The target is a CinA C-terminal domain-containing protein.

Target sequence: MRAKMNLAEDLGRILVSRRETIAVAETTTGGLISASIVAIPGSSAYYDRGIVAYSKASKIEALAIEAGELERAGAVSEETAKLLSEAIRKVSGTTYGLAETGIAGPVRGRSPKPIGTVHIALAGPGGTEVETLLLEGDRETIQQGISKKAIMFAISRLG

Starting minibinder sequence: MKKEEYKEIEKLLDKIAKKISKKSKKAGKEFLKYRKELLKIAKKAQKDDKYLNELSDLFLKAIAKFKKKFSDALKDMERVYEIINDAYERA

Every structure and every effect on binding described here is a computed estimate, presumably reasonable but never measured.

True or false: the binder mutation L74E is predicted to strengthen binding to the target. False; predicted binding gets weaker. Leu74, in the binder's fourth helix, rests against the target's Arg157, and with glutamate there the binder cannot be placed reliably. An acid might seem a natural partner for arginine, but this spot probably needs a nonpolar group against the arginine's long side chain.

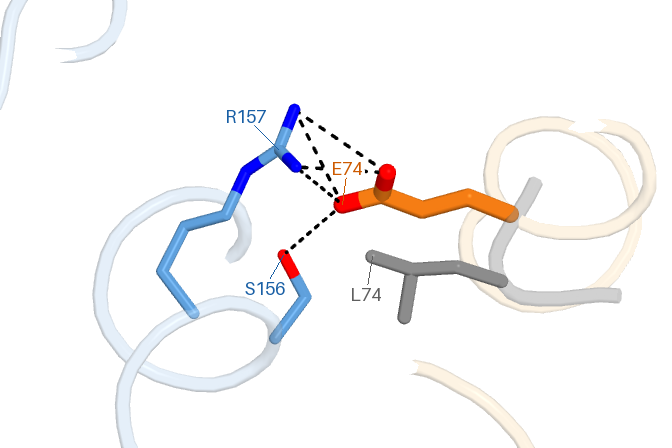
L74E beside target Ser156 and Arg157, with the old side chain in gray, the new one in orange and target residues in blue. Throughout, dashed lines are the polar contacts of just the one model drawn; the text counts only contacts that most of the models share.

Is K67W a neutral change as far as binding goes? No, it is predicted to be detrimental. From the binder's third helix, Lys67 hydrogen-bonds to the backbone of target Ser156 and Leu158. The mutant has no dependable docked position, perhaps because a rigid indole cannot reach those backbone oxygens as lysine's flexible amine does.

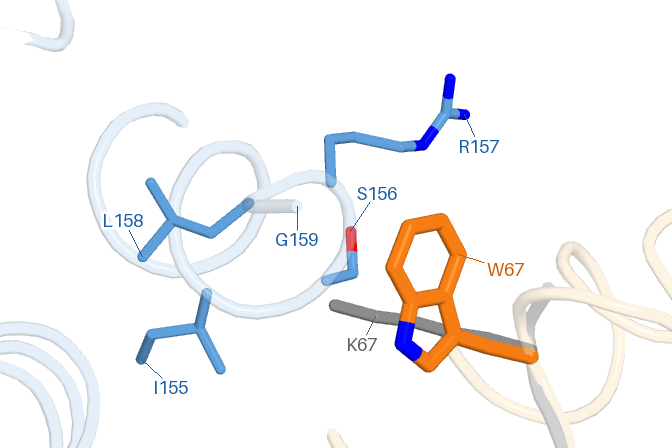
K67W, overlaid on the parent's pose, near target residues Ile155 to Gly159.

What does L74S do to binding? It weakens predicted binding. Serine is small and polar, unlike the leucine that covers target Arg157, and the modelled complex becomes uncertain. Together with L74E, this points to lost nonpolar packing more than to charge.

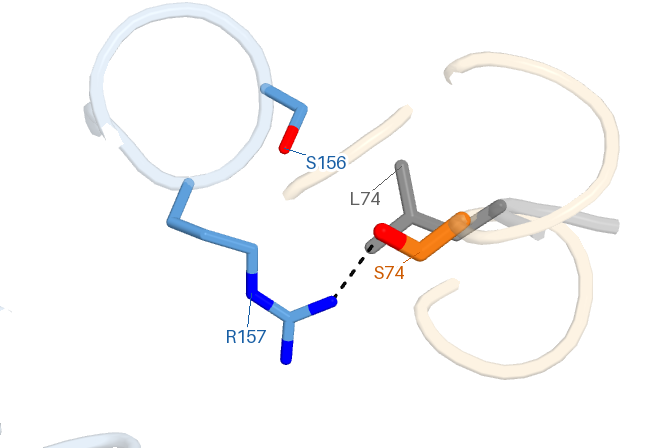
L74S next to target Ser156 and Arg157.

Is there any binding benefit from combining K67R, E78G and E82D? None; the set is a predicted liability, with no well-defined complex. Besides altering the binder's Lys67, it changes two acids in the fourth helix. Glu78 hydrogen-bonds to target Ser156 and forms a salt bridge with Arg157, while Glu82 pairs with target Lys149 and lies against Met152. Glycine removes a side chain and tends to loosen helices, and aspartate has less reach, but no single mutation can be blamed.

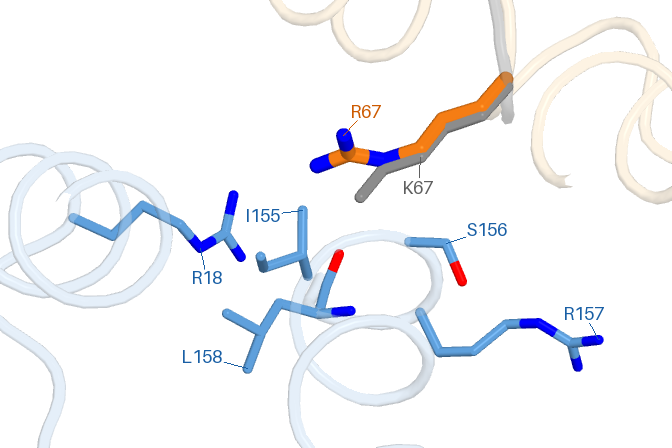
K67R from the triple mutant, overlaid on the parent's pose, with target Arg18 and Ile155 to Leu158.

Is N85L deleterious to binding of the target? Yes, it is computed to be. Asn85, in the binder's fourth helix, sits against target Leu7, so leucine looks like a sensible match, yet the mutant's placement is unreliable. The original contact does not explain why.

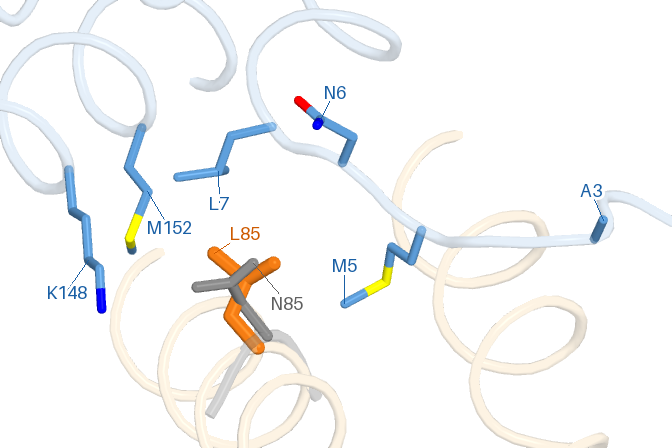
N85L among target residues including Leu7, Lys148 and Met152.

True or false: K67S is expected to strengthen binding. False; modelled binding is weaker, and no clear docking emerges. Serine can donate a hydrogen bond, but it is probably too short to reach the backbone of target Ser156 and Leu158.

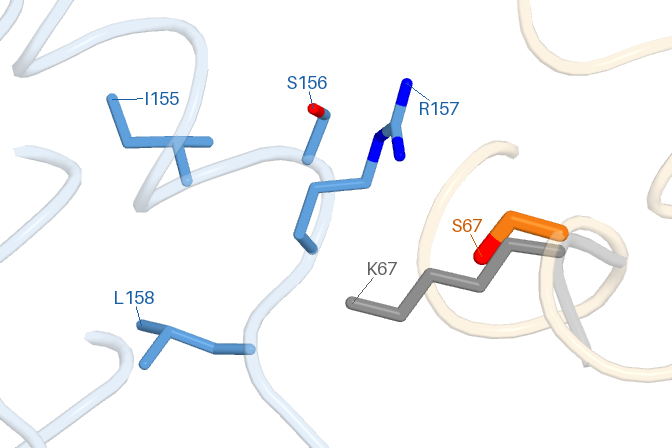
K67S, superimposed on the parent's pose, facing target Ile155 to Leu158.

Is K67D neutral for binding? No, the prediction is that it does harm, again leaving the binder's position in doubt. Aspartate cannot donate lysine's hydrogen bonds, and it would face the target's backbone oxygens with a negative charge. With the tryptophan and serine results, this suggests a need for a long, flexible donor.

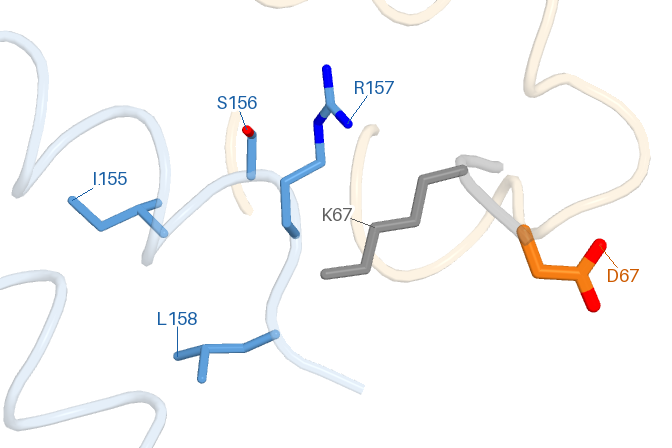
K67D, superimposed on the parent's pose, alongside target Ile155 to Leu158.

What does I63Q do to binding? It strengthens predicted binding greatly, and this mutant becomes the parent sequence. Ile63, in the binder's third helix, has no consistent contact with the target, while glutamine just grazes target Ile155 and Ser156. A flexible polar side chain may suit this edge of the interface better than a branched hydrophobic one, though such light contact does not account for so large a gain.

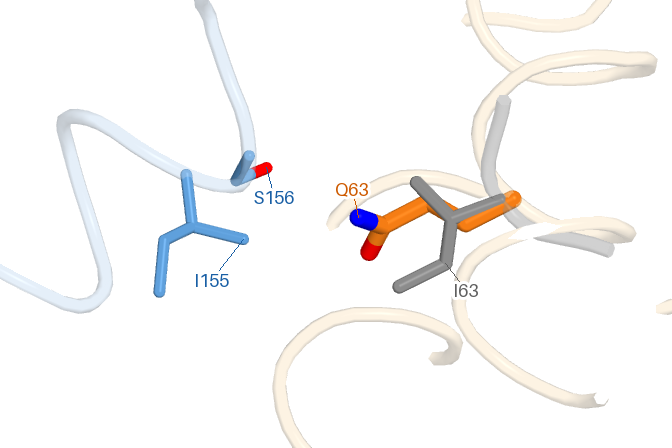
I63Q near target Ile155 and Ser156.

Does binding benefit from E78D, E82Q and E89H together? No, they are a severe predicted liability, and the docking becomes uncertain. In the parent sequence, these three fourth-helix glutamates form salt bridges with target Arg157, Lys149 and Lys148, respectively. Shortening one acid and replacing the other two plausibly spoils the match to this basic stretch, although their separate costs are unknown.

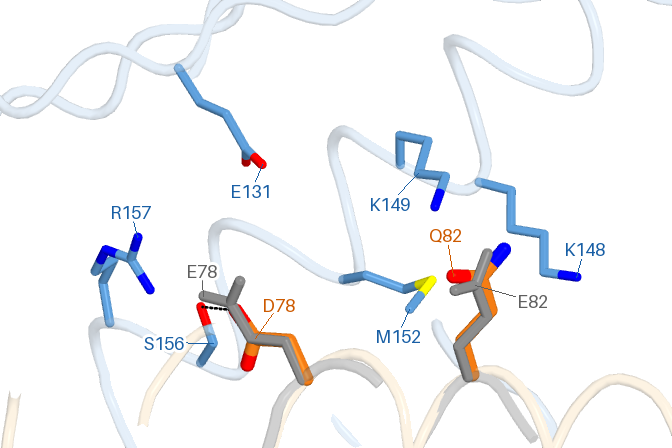
E78D and E82Q from the triple mutant, with target residues including Lys149, Met152, Ser156 and Arg157.

Is S56E deleterious to binding? Yes, strongly so in the prediction. In the parent sequence, Ser56 of the third helix hydrogen-bonds to target Asp10. Glutamate replaces that donor with a negative charge, and repulsion between the two acids may be why the mutant finds no convincing placement.

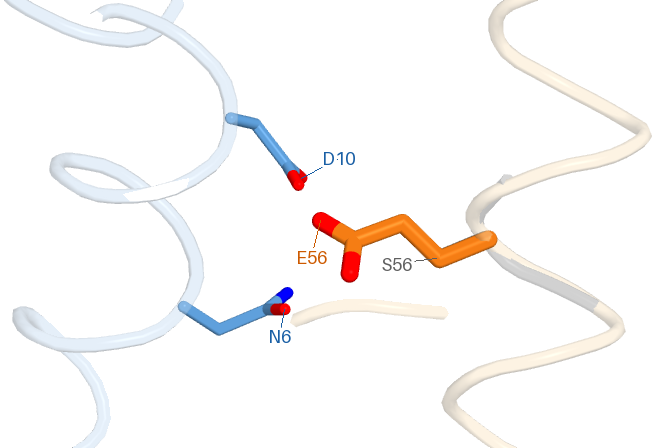
S56E, overlaid on the parent's pose, near target Asn6 and Asp10.

True or false: L74I improves predicted binding. False; it comes out weaker. Isoleucine still lies against target Arg157, but elsewhere binder Ser56 loses its hydrogen bond to target Asp10, and binder Lys75 is no longer near the like charge of target Arg157. Branching closer to the backbone may shift how the binder sits, so leucine's shape seems to matter as well as its nonpolar character.

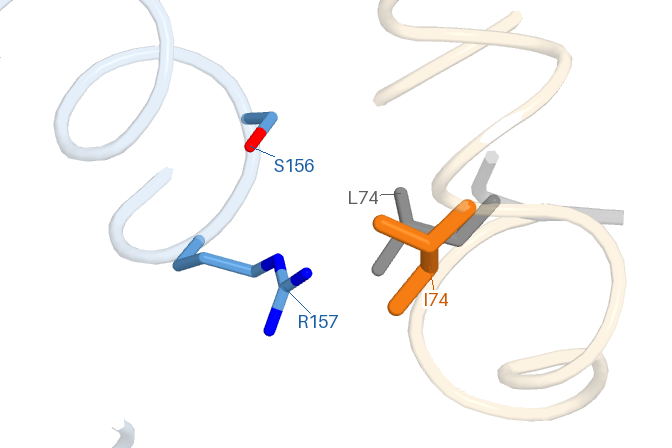
L74I beside target Ser156 and Arg157.

Is N53A a neutral change as far as binding goes? Yes, it is predicted to be about neutral, and it is not carried forward. Asn53, in the binder's third helix, only brushes target Asn6, and alanine makes similarly faint contact with target Ala3, Lys4 and Met5. Neither side chain appears to contribute much.

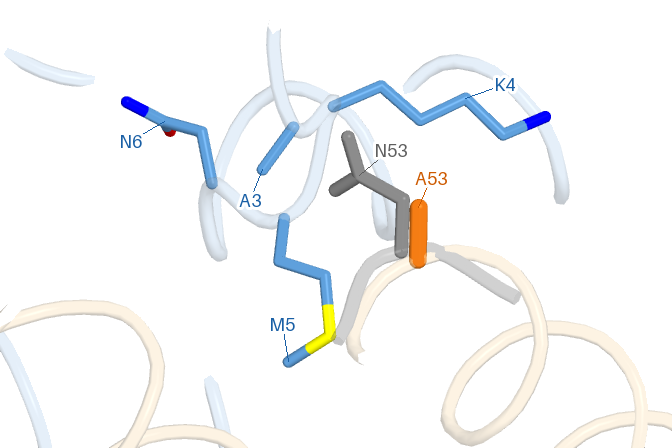
N53A near target residues Ala3 to Asn6.

What does S71R do to binding? It strengthens modelled binding and joins I63Q in the parent sequence. Ser71, in the binder's fourth helix, makes no lasting contact with the target, whereas arginine reaches target Glu129 to form a salt bridge. It also comes near the positive charge of target Arg157, but the new pairing apparently outweighs that repulsion.

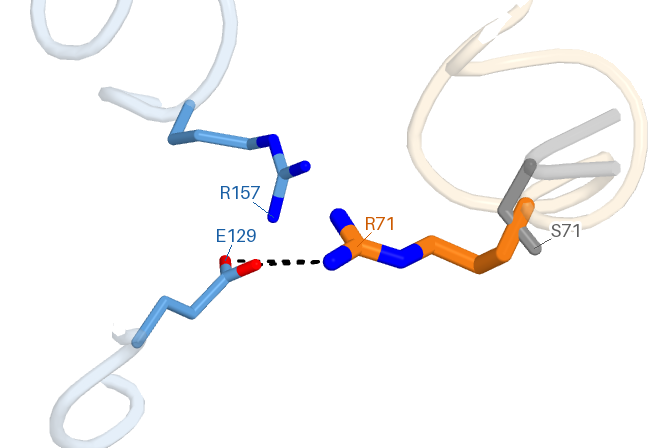
S71R with target Glu129 and Arg157.

Is there any binding benefit from Y88W? None; it is a predicted liability. Tyr88, near the end of the binder's fourth helix, leans on target Ala3, while tryptophan settles against target Asn6 instead. The larger ring may fit less comfortably, but this exchange of contacts gives no clear reason for the loss.

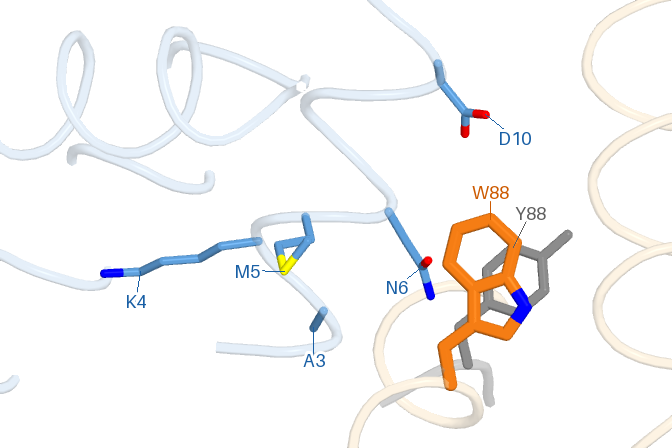
Y88W beside target Ala3 to Asn6 and Asp10.

Is the combination of L60F, Y81F and E89P deleterious to binding? Yes, predicted binding falls sharply, and no trustworthy complex emerges. In the parent sequence, Leu60 of the third helix rests on target Asp10. Binder Tyr81, in the fourth helix, hydrogen-bonds to that same aspartate while nestling against target Leu7, Met152 and Ile155, and binder Glu89 pairs with target Lys148. The mutations add bulk at position 60, remove the hydroxyl at 81 and put a helix-breaking proline at 89, any of which could contribute.

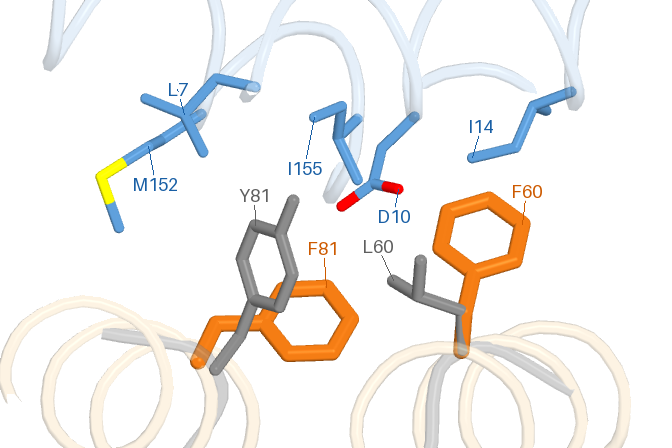
Y81F and L60F from the triple mutant, overlaid on the parent's pose, with target Leu7, Asp10, Ile14, Met152 and Ile155.

True or false: N53E, D57E and Y88R together strengthen predicted binding. True, it improves, and all three enter the parent sequence. Where binder Tyr88 touches target Ala3, arginine lies along target Asn6 and forms a salt bridge with Asp10. The third-helix changes look less helpful: binder position 53 goes from no stable contact to an acid near target Asp10, and position 57 trades its salt bridge with target Arg13 for a glancing touch, though it also escapes the like charge of Asp10. The new salt bridge is a plausible source of the gain, but no mutant isolates it.

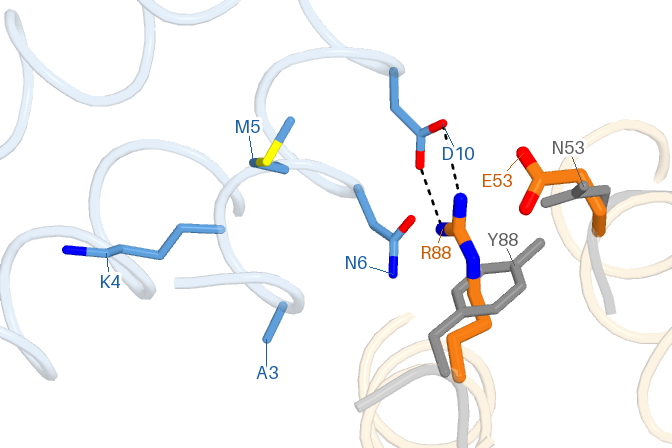
Y88R and N53E from the triple mutant, near target Ala3 to Asn6 and Asp10.

Is Q63Y neutral for binding? No, it is expected to be detrimental. Binder Gln63 only skims target Ile155 and Ser156, whereas tyrosine presses against Ser156 and hydrogen-bonds to it, so the contacts do not explain the decline. Since isoleucine also fares worse than glutamine, the position may prefer a slender polar side chain to a bulky one.

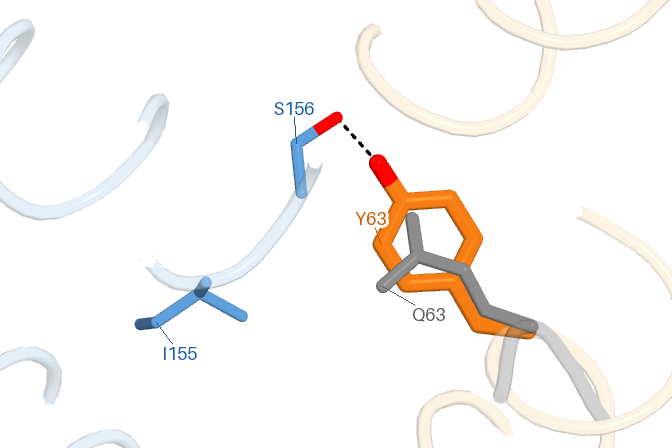
Q63Y next to target Ile155 and Ser156.

What does E78M do to binding? It weakens computed binding. Methionine keeps contact with target Ser156, adds contact with Phe153 and removes a negative charge close to target Glu131. However, it gives up the glutamate's hydrogen bond to target Ser156 and its salt bridge with Arg157, which appear to be worth more.

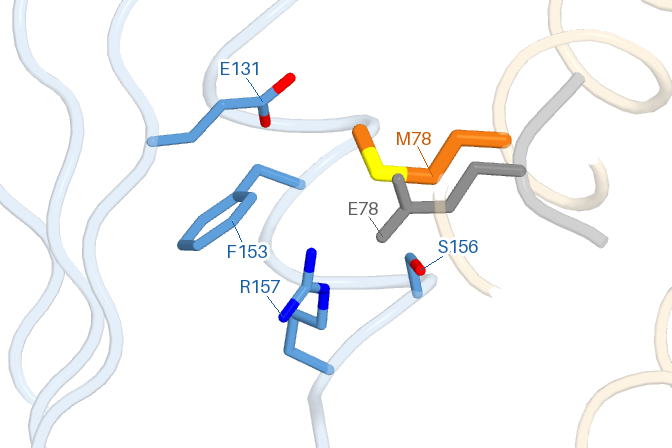
E78M among target Glu131, Phe153, Ser156 and Arg157.

Which design comes out best overall? It is the one carrying N53E, D57E, I63Q, S71R and Y88R, which is confidently placed on the target and predicted to bind far better than the starting design.

Final sequence: MKKEEYKEIEKLLDKIAKKISKKSKKAGKEFLKYRKELLKIAKKAQKDDKYLEELSELFLKAQAKFKKKFRDALKDMERVYEIINDARERA

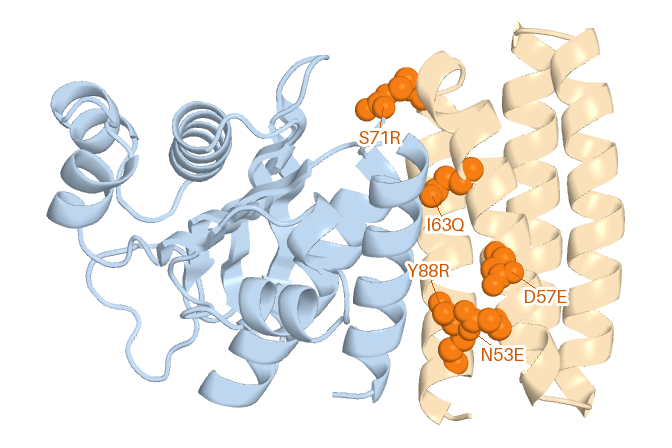
The whole final complex, with the target in pale blue, the binder in pale orange and the side chains that differ from the start as orange spheres.

What does this target want from a binder? The predictions favor a fourth helix whose charges complement the target's. Binder Glu78, Glu82, Asp86 and Glu89 meet the basic stretch of target Arg157, Lys149 and Lys148, while binder Arg71 and Arg88 reach target Glu129 and Asp10. Among these charges, binder Leu74 covers target Arg157, binder Asn85 touches target Leu7, and binder Tyr81 sits on the target's hydrophobic patch of Leu7, Met152 and Ile155. The case for binder positions 81, 82, 89 and Arg88 rests on contacts and combined mutations, and that for Asp86 on contacts alone.

On the third helix, the predictions favor lysine at 67, donating hydrogen bonds to the backbone near the target's C-terminus, and glutamine at 63 over isoleucine or tyrosine. Binder Leu60 and Lys68 add contacts with target Asp10 and Gly159, respectively.

The predictions disfavor an acid at binder position 56, short or aromatic side chains at 67, polar or beta-branched ones at 74, and changes that strip the fourth helix of its salt bridges. Extra hydrophobic surface is no shortcut, since methionine at 78, leucine at 85 and tryptophan at 88 each weaken predicted binding.